User: The target is a Roadblock/LAMTOR2 domain-containing protein from Methanobacterium.

Target sequence: MMNYNGIDKKNSDFKDVLKPLMRIRGVKNCVLATMDGMPVGEIDQEGVIISATSAAVLGAITEMVKNINFGIAEKLIVETDFGKIIIEEIGHNHAIVVLTDDSVNIGLIRLTLKKAAENLRNLIQPVASG

Starting minibinder: FEYSELEPEGVEELEPLVERLRKRGGGLYRVTVETDKGDTDAYLLLFVRVLKNGEIVPLPDPVPAPEASAKLLVERLKEFLEEVEAVEAADA

Modelled complex:
């Protein structure tokens, strides 16, 4: 039997992990990105923009917190005029990025994002789940 | 965010500089940063360009500031605006 872990299965698994986030009222988009700013999987042009911007933002903030000896940045919530950009680092090279409007329930986002992050860590690298 | 949450020295100078950045398509944003050692706030200068081919990129690199100091933000924003102008001129 052919290797079932082909690229089509991985892309489908990533989309399934992100679906619960997309179902939350107020969420406009959700993407998985590399720390180099590249989107993972099949994604629209808005997702390409979000991936590149979020990687740059996360890199800048991570360097800052290291320079002030405040640890390792794990999640950012960027407050914008139209809503929030939420960026959570996954493993070494990935981040989940969620774009929301102002109506979003942040508590629900935090819970759902925690579950999505645990599932993604298992897909990328089988590490302890939360 | 509200400018009143910043240390007041420098706020009068900061507001018009932020408006110059906003008119170009950028901004100054508050960021909540969750770390393995706890939470902190930061402020972020961001400018995202639209290239002629329609590609959107964050260039120059975003610039963070770790504290609510309008004076510090003015210093960083002046440098940031010079870089924004240089990048825009190179694309012209």
């Amino acid at each position: 039997m052919m290797n079932y872990n082909g690229i089509d299965k991985k892309n489908s698994d990533f989309k399934d992990v992100l679906k619960p986030l997309m179902r939350i009222r107020g969420v406009k988009n959700c993407v998985l990105a590399t720390m180099d700013g590249m989107p993972v999987g099949e994604i629209d042009q808005e997702g390409v923009i979000i991936s590149a911007t979020s990687a740059a933002v996360l890199g800048a903030i991570t360097e800052m917190v290291k320079n002030i000896n405040f640890g390792i940045a794990e999640k950012l919530i960027v407050e914008t005029d139209f809503g929030k950009i939420i960026i959570e680092e996954i493993g070494h090279n990935h981040a989940i990025v969620v774009l929301t409007d102002d109506s979003v329930n942040i508590g629900l986002i935090r819970l759902t994002l925690k579950k999505a992050a645990e599932n993604l860590r298992n897909l990328i690298q089988p590490v302890a789940s939360g | 965010f509200e400018y009143s949450e910043l240390e007041p020295e420098g706020v009068e100078e900061l507001e018009p500089l932020v408006e110059r950045l906003r008119k170009r398509g950028g901004g100054l944003y508050r960021v909540t940063v969750e770390t393995d050692k706890g939470d902190t706030d930061a402020y972020l200068l961001l400018f995202v360009r639209v290239l002629k081919n329609g590609e959107i990129v964050p260039l120059p690199d975003p610039v963070p500031a770790p504290e609510a100091s309008a004076k510090l933000l003015v210093e960083r924003l002046k440098e940031f605006l010079e870089e924004v102008e240089a990048v825009e001129a190179a694309d012209a």

Every structure here, and every gain, loss or tie, is computed rather than measured.

What's the verdict on the binder replacements p.Thr32Ser and p.Arg49Lys?

Advisor: Favourable: predicted binding improves. Binder position 32 keeps its backbone hydrogen bond to target Ile77, and position 49 has no lasting target contact either way, so the contacts don't explain the gain. This candidate becomes the template, the best design so far.

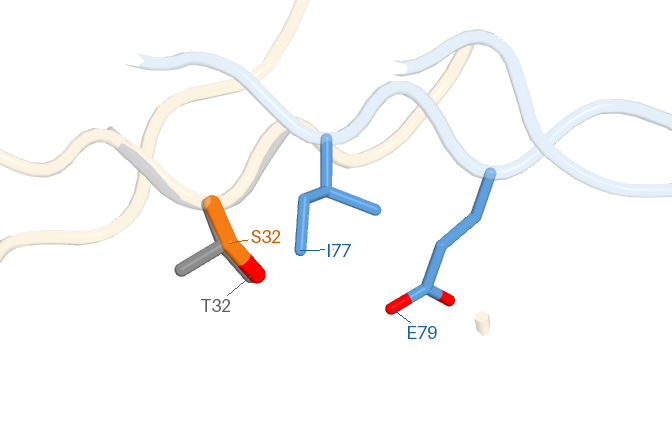
Replacement p.Thr32Ser beside target Ile77 and Glu79, with the old side chain gray, the new orange and target residues blue. Only one of the repeated predictions is pictured each time, with dashes for its possible hydrogen bonds; the text follows the consensus of the predictions, so the two can differ.

User: Do p.Val31Tyr and p.Glu34Trp make the template stickier?

Advisor: No, far less sticky in the model. The tyrosine keeps valine's contacts with target Leu76 and Val78 and adds Val57. The tryptophan preserves the backbone bonds but forfeits the salt bridge to target Arg110, and binder Arg30 loses its bridge to target Glu79. Added bulk or lost charge pairing could be responsible.

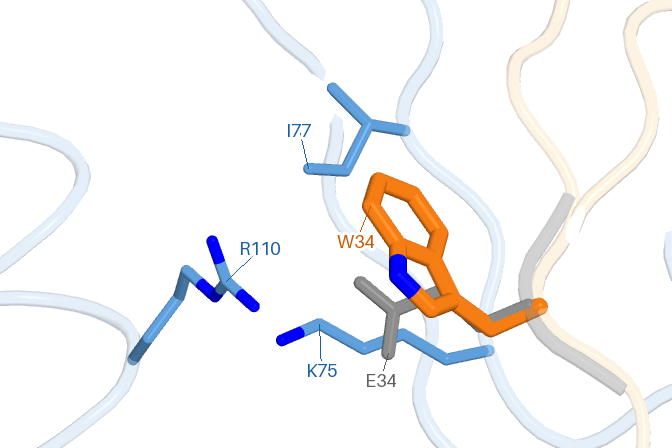
Replacement p.Glu34Trp beside target Lys75, Ile77 and Arg110.

User: Would a p.Thr35Ile candidate lose grip?

Advisor: Yes, its predicted grip loosens sharply, and no reliable binding arrangement emerges. Binder Thr35 nestles against target Val65, Phe70, Ile72 and Ala73 and hydrogen-bonds to Phe70's backbone. Isoleucine is larger and lacks a hydroxyl, so it probably spoils both fit and bond.

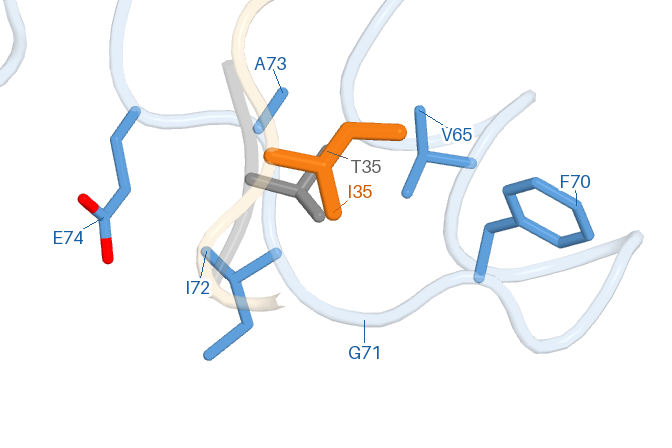
Replacement p.Thr35Ile among target Val65, Phe70, Ile72 and Ala73.

User: State whether p.Thr35His with p.Leu44Ile is favourable or unfavourable.

Advisor: Strongly unfavourable in the prediction, which cannot place the binder with confidence. Histidine may not fit threonine's niche by target Phe70, while isoleucine reshapes a side chain that touched target Val57. Their effects can't be separated.

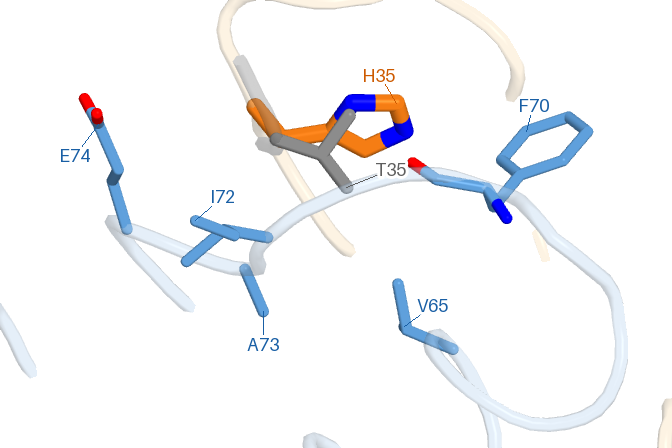
Replacement p.Thr35His among target Val65, Phe70 and Ile72.

User: Relative to the template, would p.Leu44Lys raise or lower binding?

Advisor: It is expected to lower it greatly. Leucine's contact with target Val57 disappears, as does binder Leu46's with target Thr53. A charged side chain probably suits this hydrophobic patch poorly.

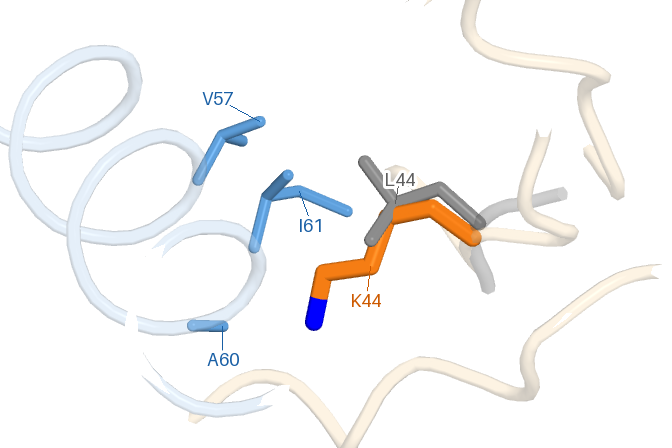
Replacement p.Leu44Lys near target Val57, Ala60 and Ile61.

User: What's the verdict on p.Pro66Tyr?

Advisor: Neutral: computed binding is about unchanged. From this binder loop, either residue rests against target Met64 and Ile68, so the larger ring apparently adds little. The template keeps proline.

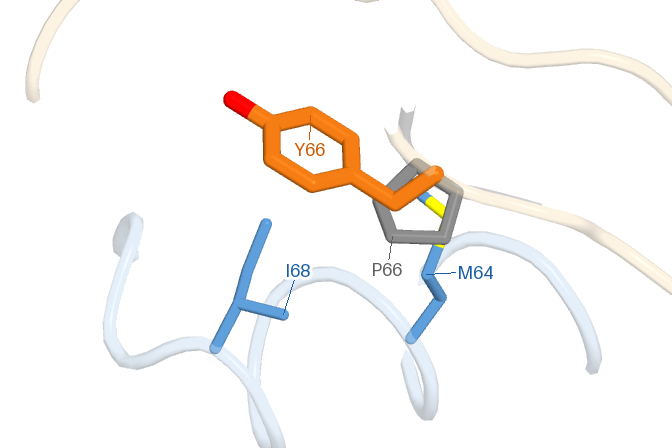
Replacement p.Pro66Tyr beside target Met64 and Ile68.

User: Do p.Tyr29Phe and p.Ser32Glu make the binder stickier?

Advisor: No, about equally sticky by prediction, and neither is kept. Phenylalanine still meets target Val78 and Thr80, though no longer Glu79. The new glutamate retains the backbone bond to target Ile77 but brings a like charge near Glu79.

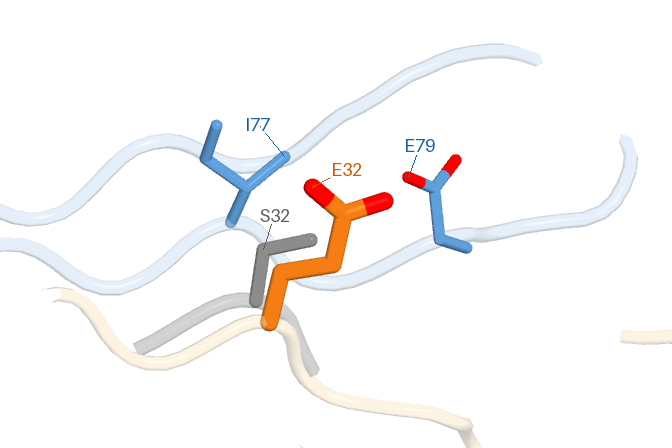
Replacement p.Ser32Glu beside target Ile77 and Glu79.

User: With p.Leu46Thr and p.Gly54Asn, would it lose grip?

Advisor: Yes, its modelled grip loosens greatly. Leu46, on the binder's second strand, reaches Thr53 on a target helix, whereas the shorter threonine doesn't. Binder position 54 has no persistent target contact either way, though losing glycine could strain the fold.

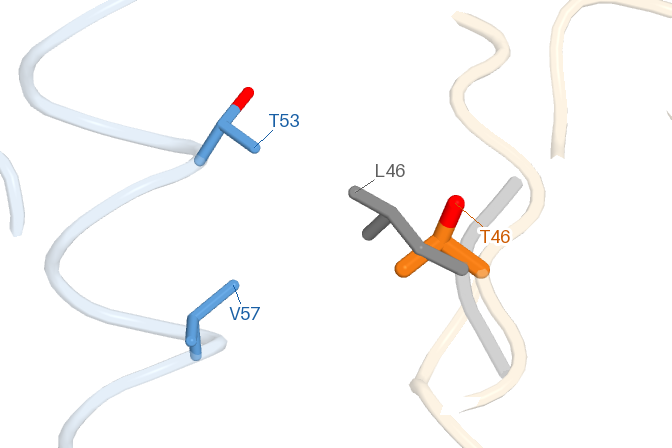
Replacement p.Leu46Thr near target Thr53 and Val57.

User: Is p.Arg30Tyr with p.Asp36Lys favourable or unfavourable?

Advisor: Very unfavourable, with no dependable complex predicted. In the template, binder Arg30 forms a salt bridge with target Glu79, and binder Asp36 hydrogen-bonds to target Ile72's backbone. Removing one charge and reversing the other may unsettle both ends of the binder's first strand.

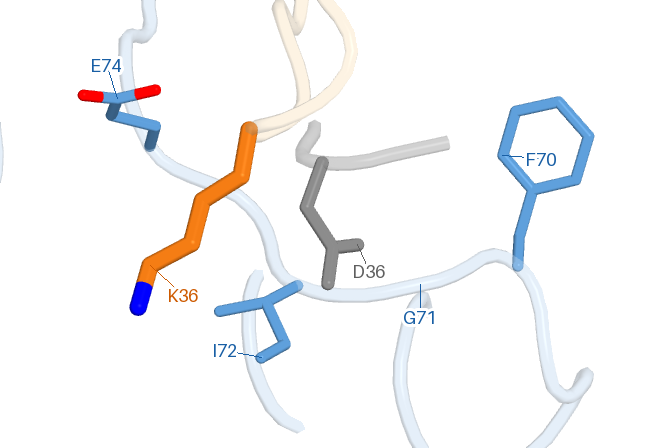
Replacement p.Asp36Lys near target Phe70, Gly71, Ile72 and Glu74.

User: Would p.Val31Glu with p.Leu46Asn raise or lower binding?

Advisor: Lower it steeply, according to the model, which finds no convincing placement. Binder Val31 had covered target Leu76 and Val78, and binder Leu46 had met target Thr53. Burying charged or polar groups there is probably costly.

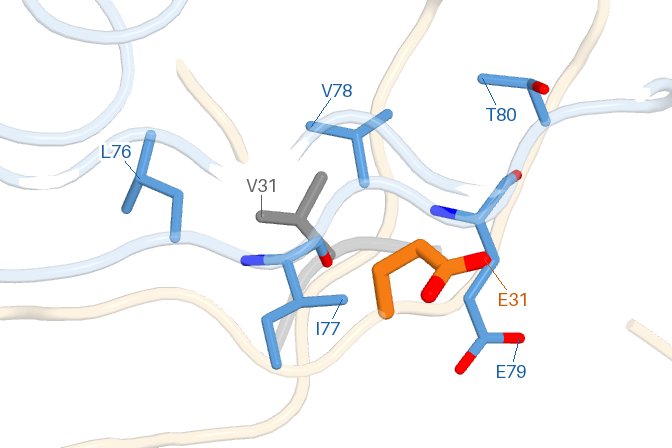
Replacement p.Val31Glu, laid onto the template's pose, near target Leu76 and Val78.

User: What's the verdict on p.Ser32Leu with p.Val33Trp?

Advisor: Unfavourable, with much weaker predicted binding and an uncertain binder position. Binder Val33 fits against target Ile61 and Leu76. Tryptophan may overfill that space and disrupt the neighbouring backbone bond to target Ile77, though the leucine could contribute.

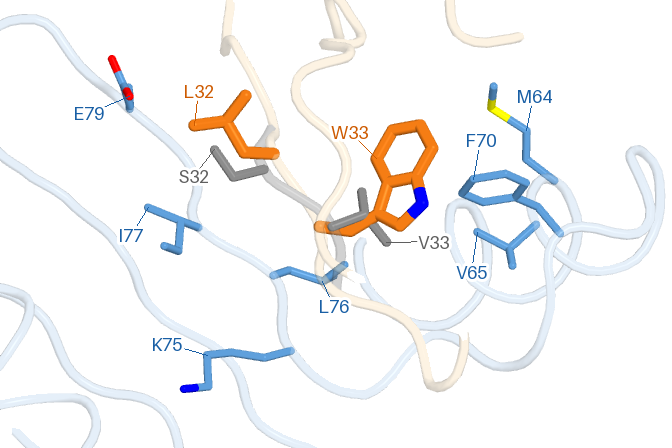
Replacements p.Val33Trp and p.Ser32Leu near target Met64, Leu76 and Ile77.

User: Do p.Ser32Met and p.Leu44Ala make it stickier?

Advisor: No, it is predicted to be far less sticky. Methionine keeps the backbone bond and adds packing against target Ile77, but alanine falls short of target Val57. As with lysine earlier, losing binder Leu44's contact is a plausible cause.

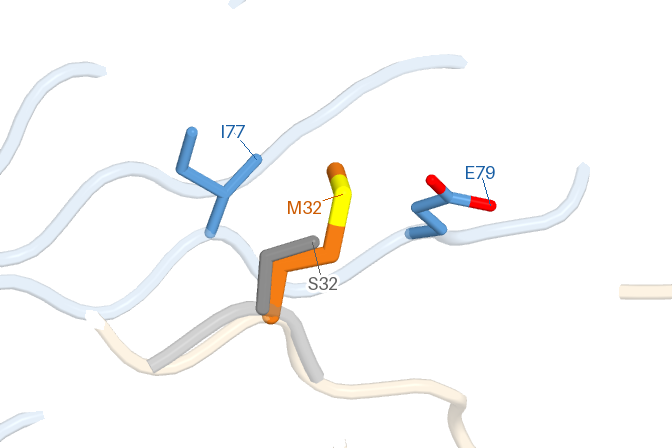
Replacement p.Ser32Met beside target Ile77 and Glu79.

User: Would a candidate with p.Glu2Asn and p.Leu77Ala lose grip?

Advisor: No, its computed grip tightens, and it becomes the template. Neither binder position, in a loop and the second helix respectively, engages the target steadily before or after. Elsewhere, binder Val50 and Leu59 gain contacts with the target's helical surface, while others lapse, including binder Arg30's salt bridge. The contacts offer no clear explanation.

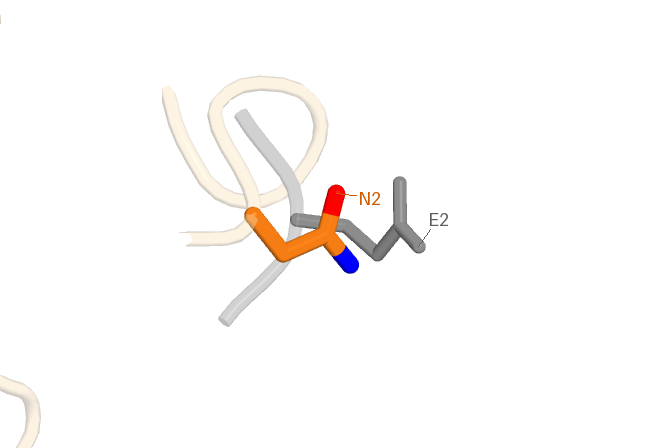
Replacement p.Glu2Asn, with no target residue close enough to draw.

User: State whether p.Ser32Thr with p.Leu59Tyr is favourable or unfavourable.

Advisor: Neither; it looks neutral in the model, so the template stands. Threonine keeps the backbone bond to target Ile77. Tyrosine gives up leucine's contacts with target Ala56 and Val57, perhaps offset by gains elsewhere, such as binder Ile56 meeting target Ile49.

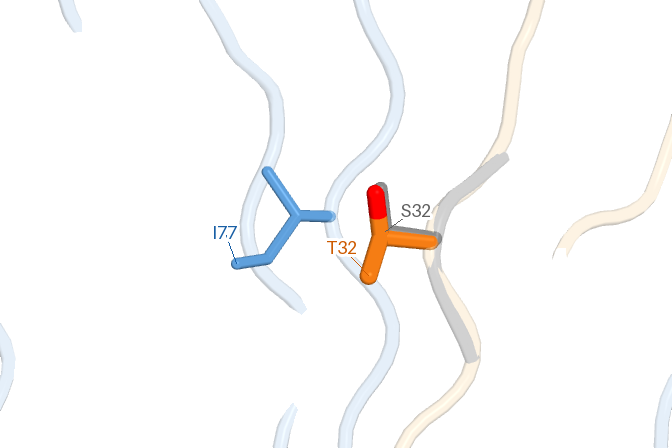
Replacement p.Ser32Thr beside target Ile77.

User: Would p.Tyr29Phe with p.Asp36Ala raise or lower binding?

Advisor: Neither; predicted binding stays about level, and the template is unchanged. Phenylalanine again lies against target Val78 and Thr80. Alanine loses aspartate's hydrogen bonds to target Ile72 and only grazes it and Glu74, suggesting those bonds are dispensable here.

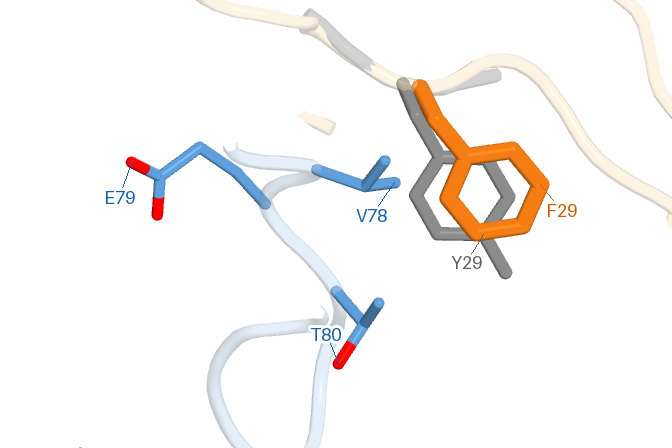
Replacement p.Tyr29Phe beside target Val78, Glu79 and Thr80.

User: What's the verdict on p.Ser32Ile with p.Val33Gln?

Advisor: Unfavourable, with far weaker computed binding. Isoleucine retains the backbone bond to target Ile77, and glutamine, like valine, touches target Ile61 and Leu76. A polar amide may be costly against those greasy residues, but this candidate doesn't isolate it.

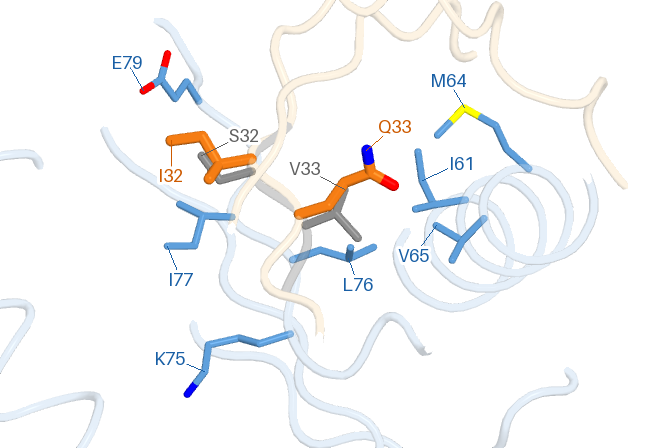
Replacements p.Val33Gln and p.Ser32Ile near target Ile61, Leu76 and Ile77.

User: Do p.Val31Phe and p.Asp36Leu make it stickier?

Advisor: No, much less sticky as modelled. Phenylalanine extends beyond target Val78 to Val57 and Leu76, while leucine trades the bonds to target Ile72 for contact with Glu74. Binder Arg30 also loses its backbone bond to target Glu79, so the ring may be prying the paired strands apart.

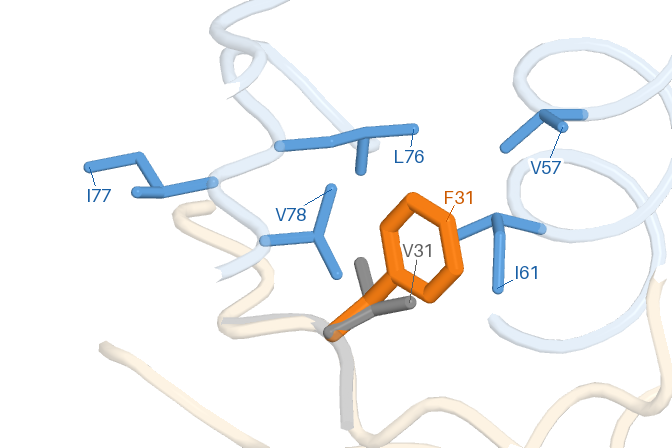
Replacement p.Val31Phe among target Val57, Leu76 and Val78.

User: Would a p.Pro58Val candidate lose grip?

Advisor: No, its predicted grip tightens, making it the template. Proline, on the binder's third strand, made no lasting target contact, whereas valine settles against target Ala52, Thr53 and Ala56. Binder Ile56 gains target Val48 and Ile49, although binder Leu59 loses its contacts. Valine probably suits both the strand and this surface of small helical residues.

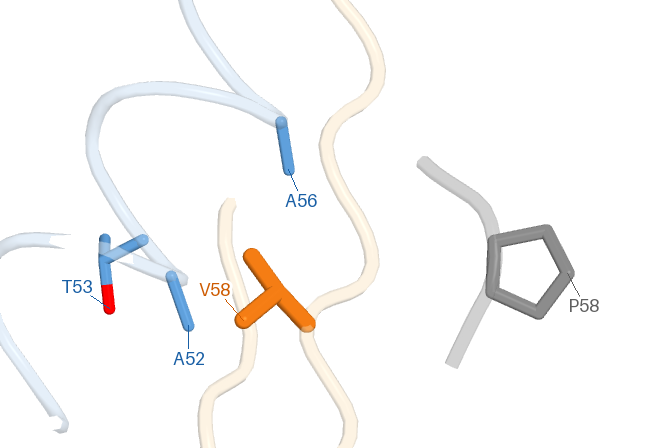
Replacement p.Pro58Val beside target Ala52, Thr53 and Ala56, with the old binder laid onto the new pose.

User: Which candidate is best overall?

Advisor: The one carrying p.Glu2Asn, p.Thr32Ser, p.Arg49Lys, p.Pro58Val and p.Leu77Ala. Its interface is confidently modelled, and its predicted binding is far better than the starting design's.

Sequence: FNYSELEPEGVEELEPLVERLRKRGGGLYRVSVETDKGDTDAYLLLFVKVLKNGEIVVLPDPVPAPEASAKLLVERAKEFLEEVEAVEAADA

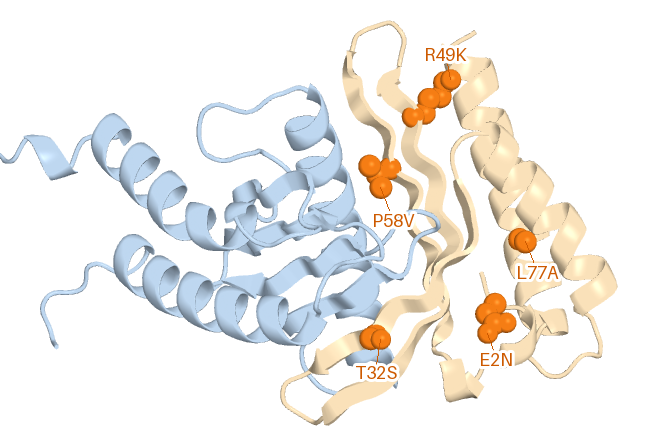
The whole final complex, with the target pale blue, the binder pale orange and side chains that differ from the start as orange spheres.

User: What does this target want from a binder?

Advisor: The predictions favour a strand that pairs with target residues 74 to 79 through the backbone of binder positions 30, 32 and 34. Along it, they prefer compact hydrophobic valines at 31 and 33, and threonine at 35 to bond with target Phe70's backbone. Binder position 29 accepts either tyrosine or phenylalanine, and binder Glu34 and Arg22 complement target Arg110 and Asp81.

Against the target's helical surface, they favour leucines at binder positions 44 and 46 and valine at 58, while position 66 tolerates proline or tyrosine.

They argue against isoleucine at binder position 35 and lysine at 44. Paired replacements also suggest avoiding aromatic or polar residues at 31 and 33, and small or polar ones at 44 and 46.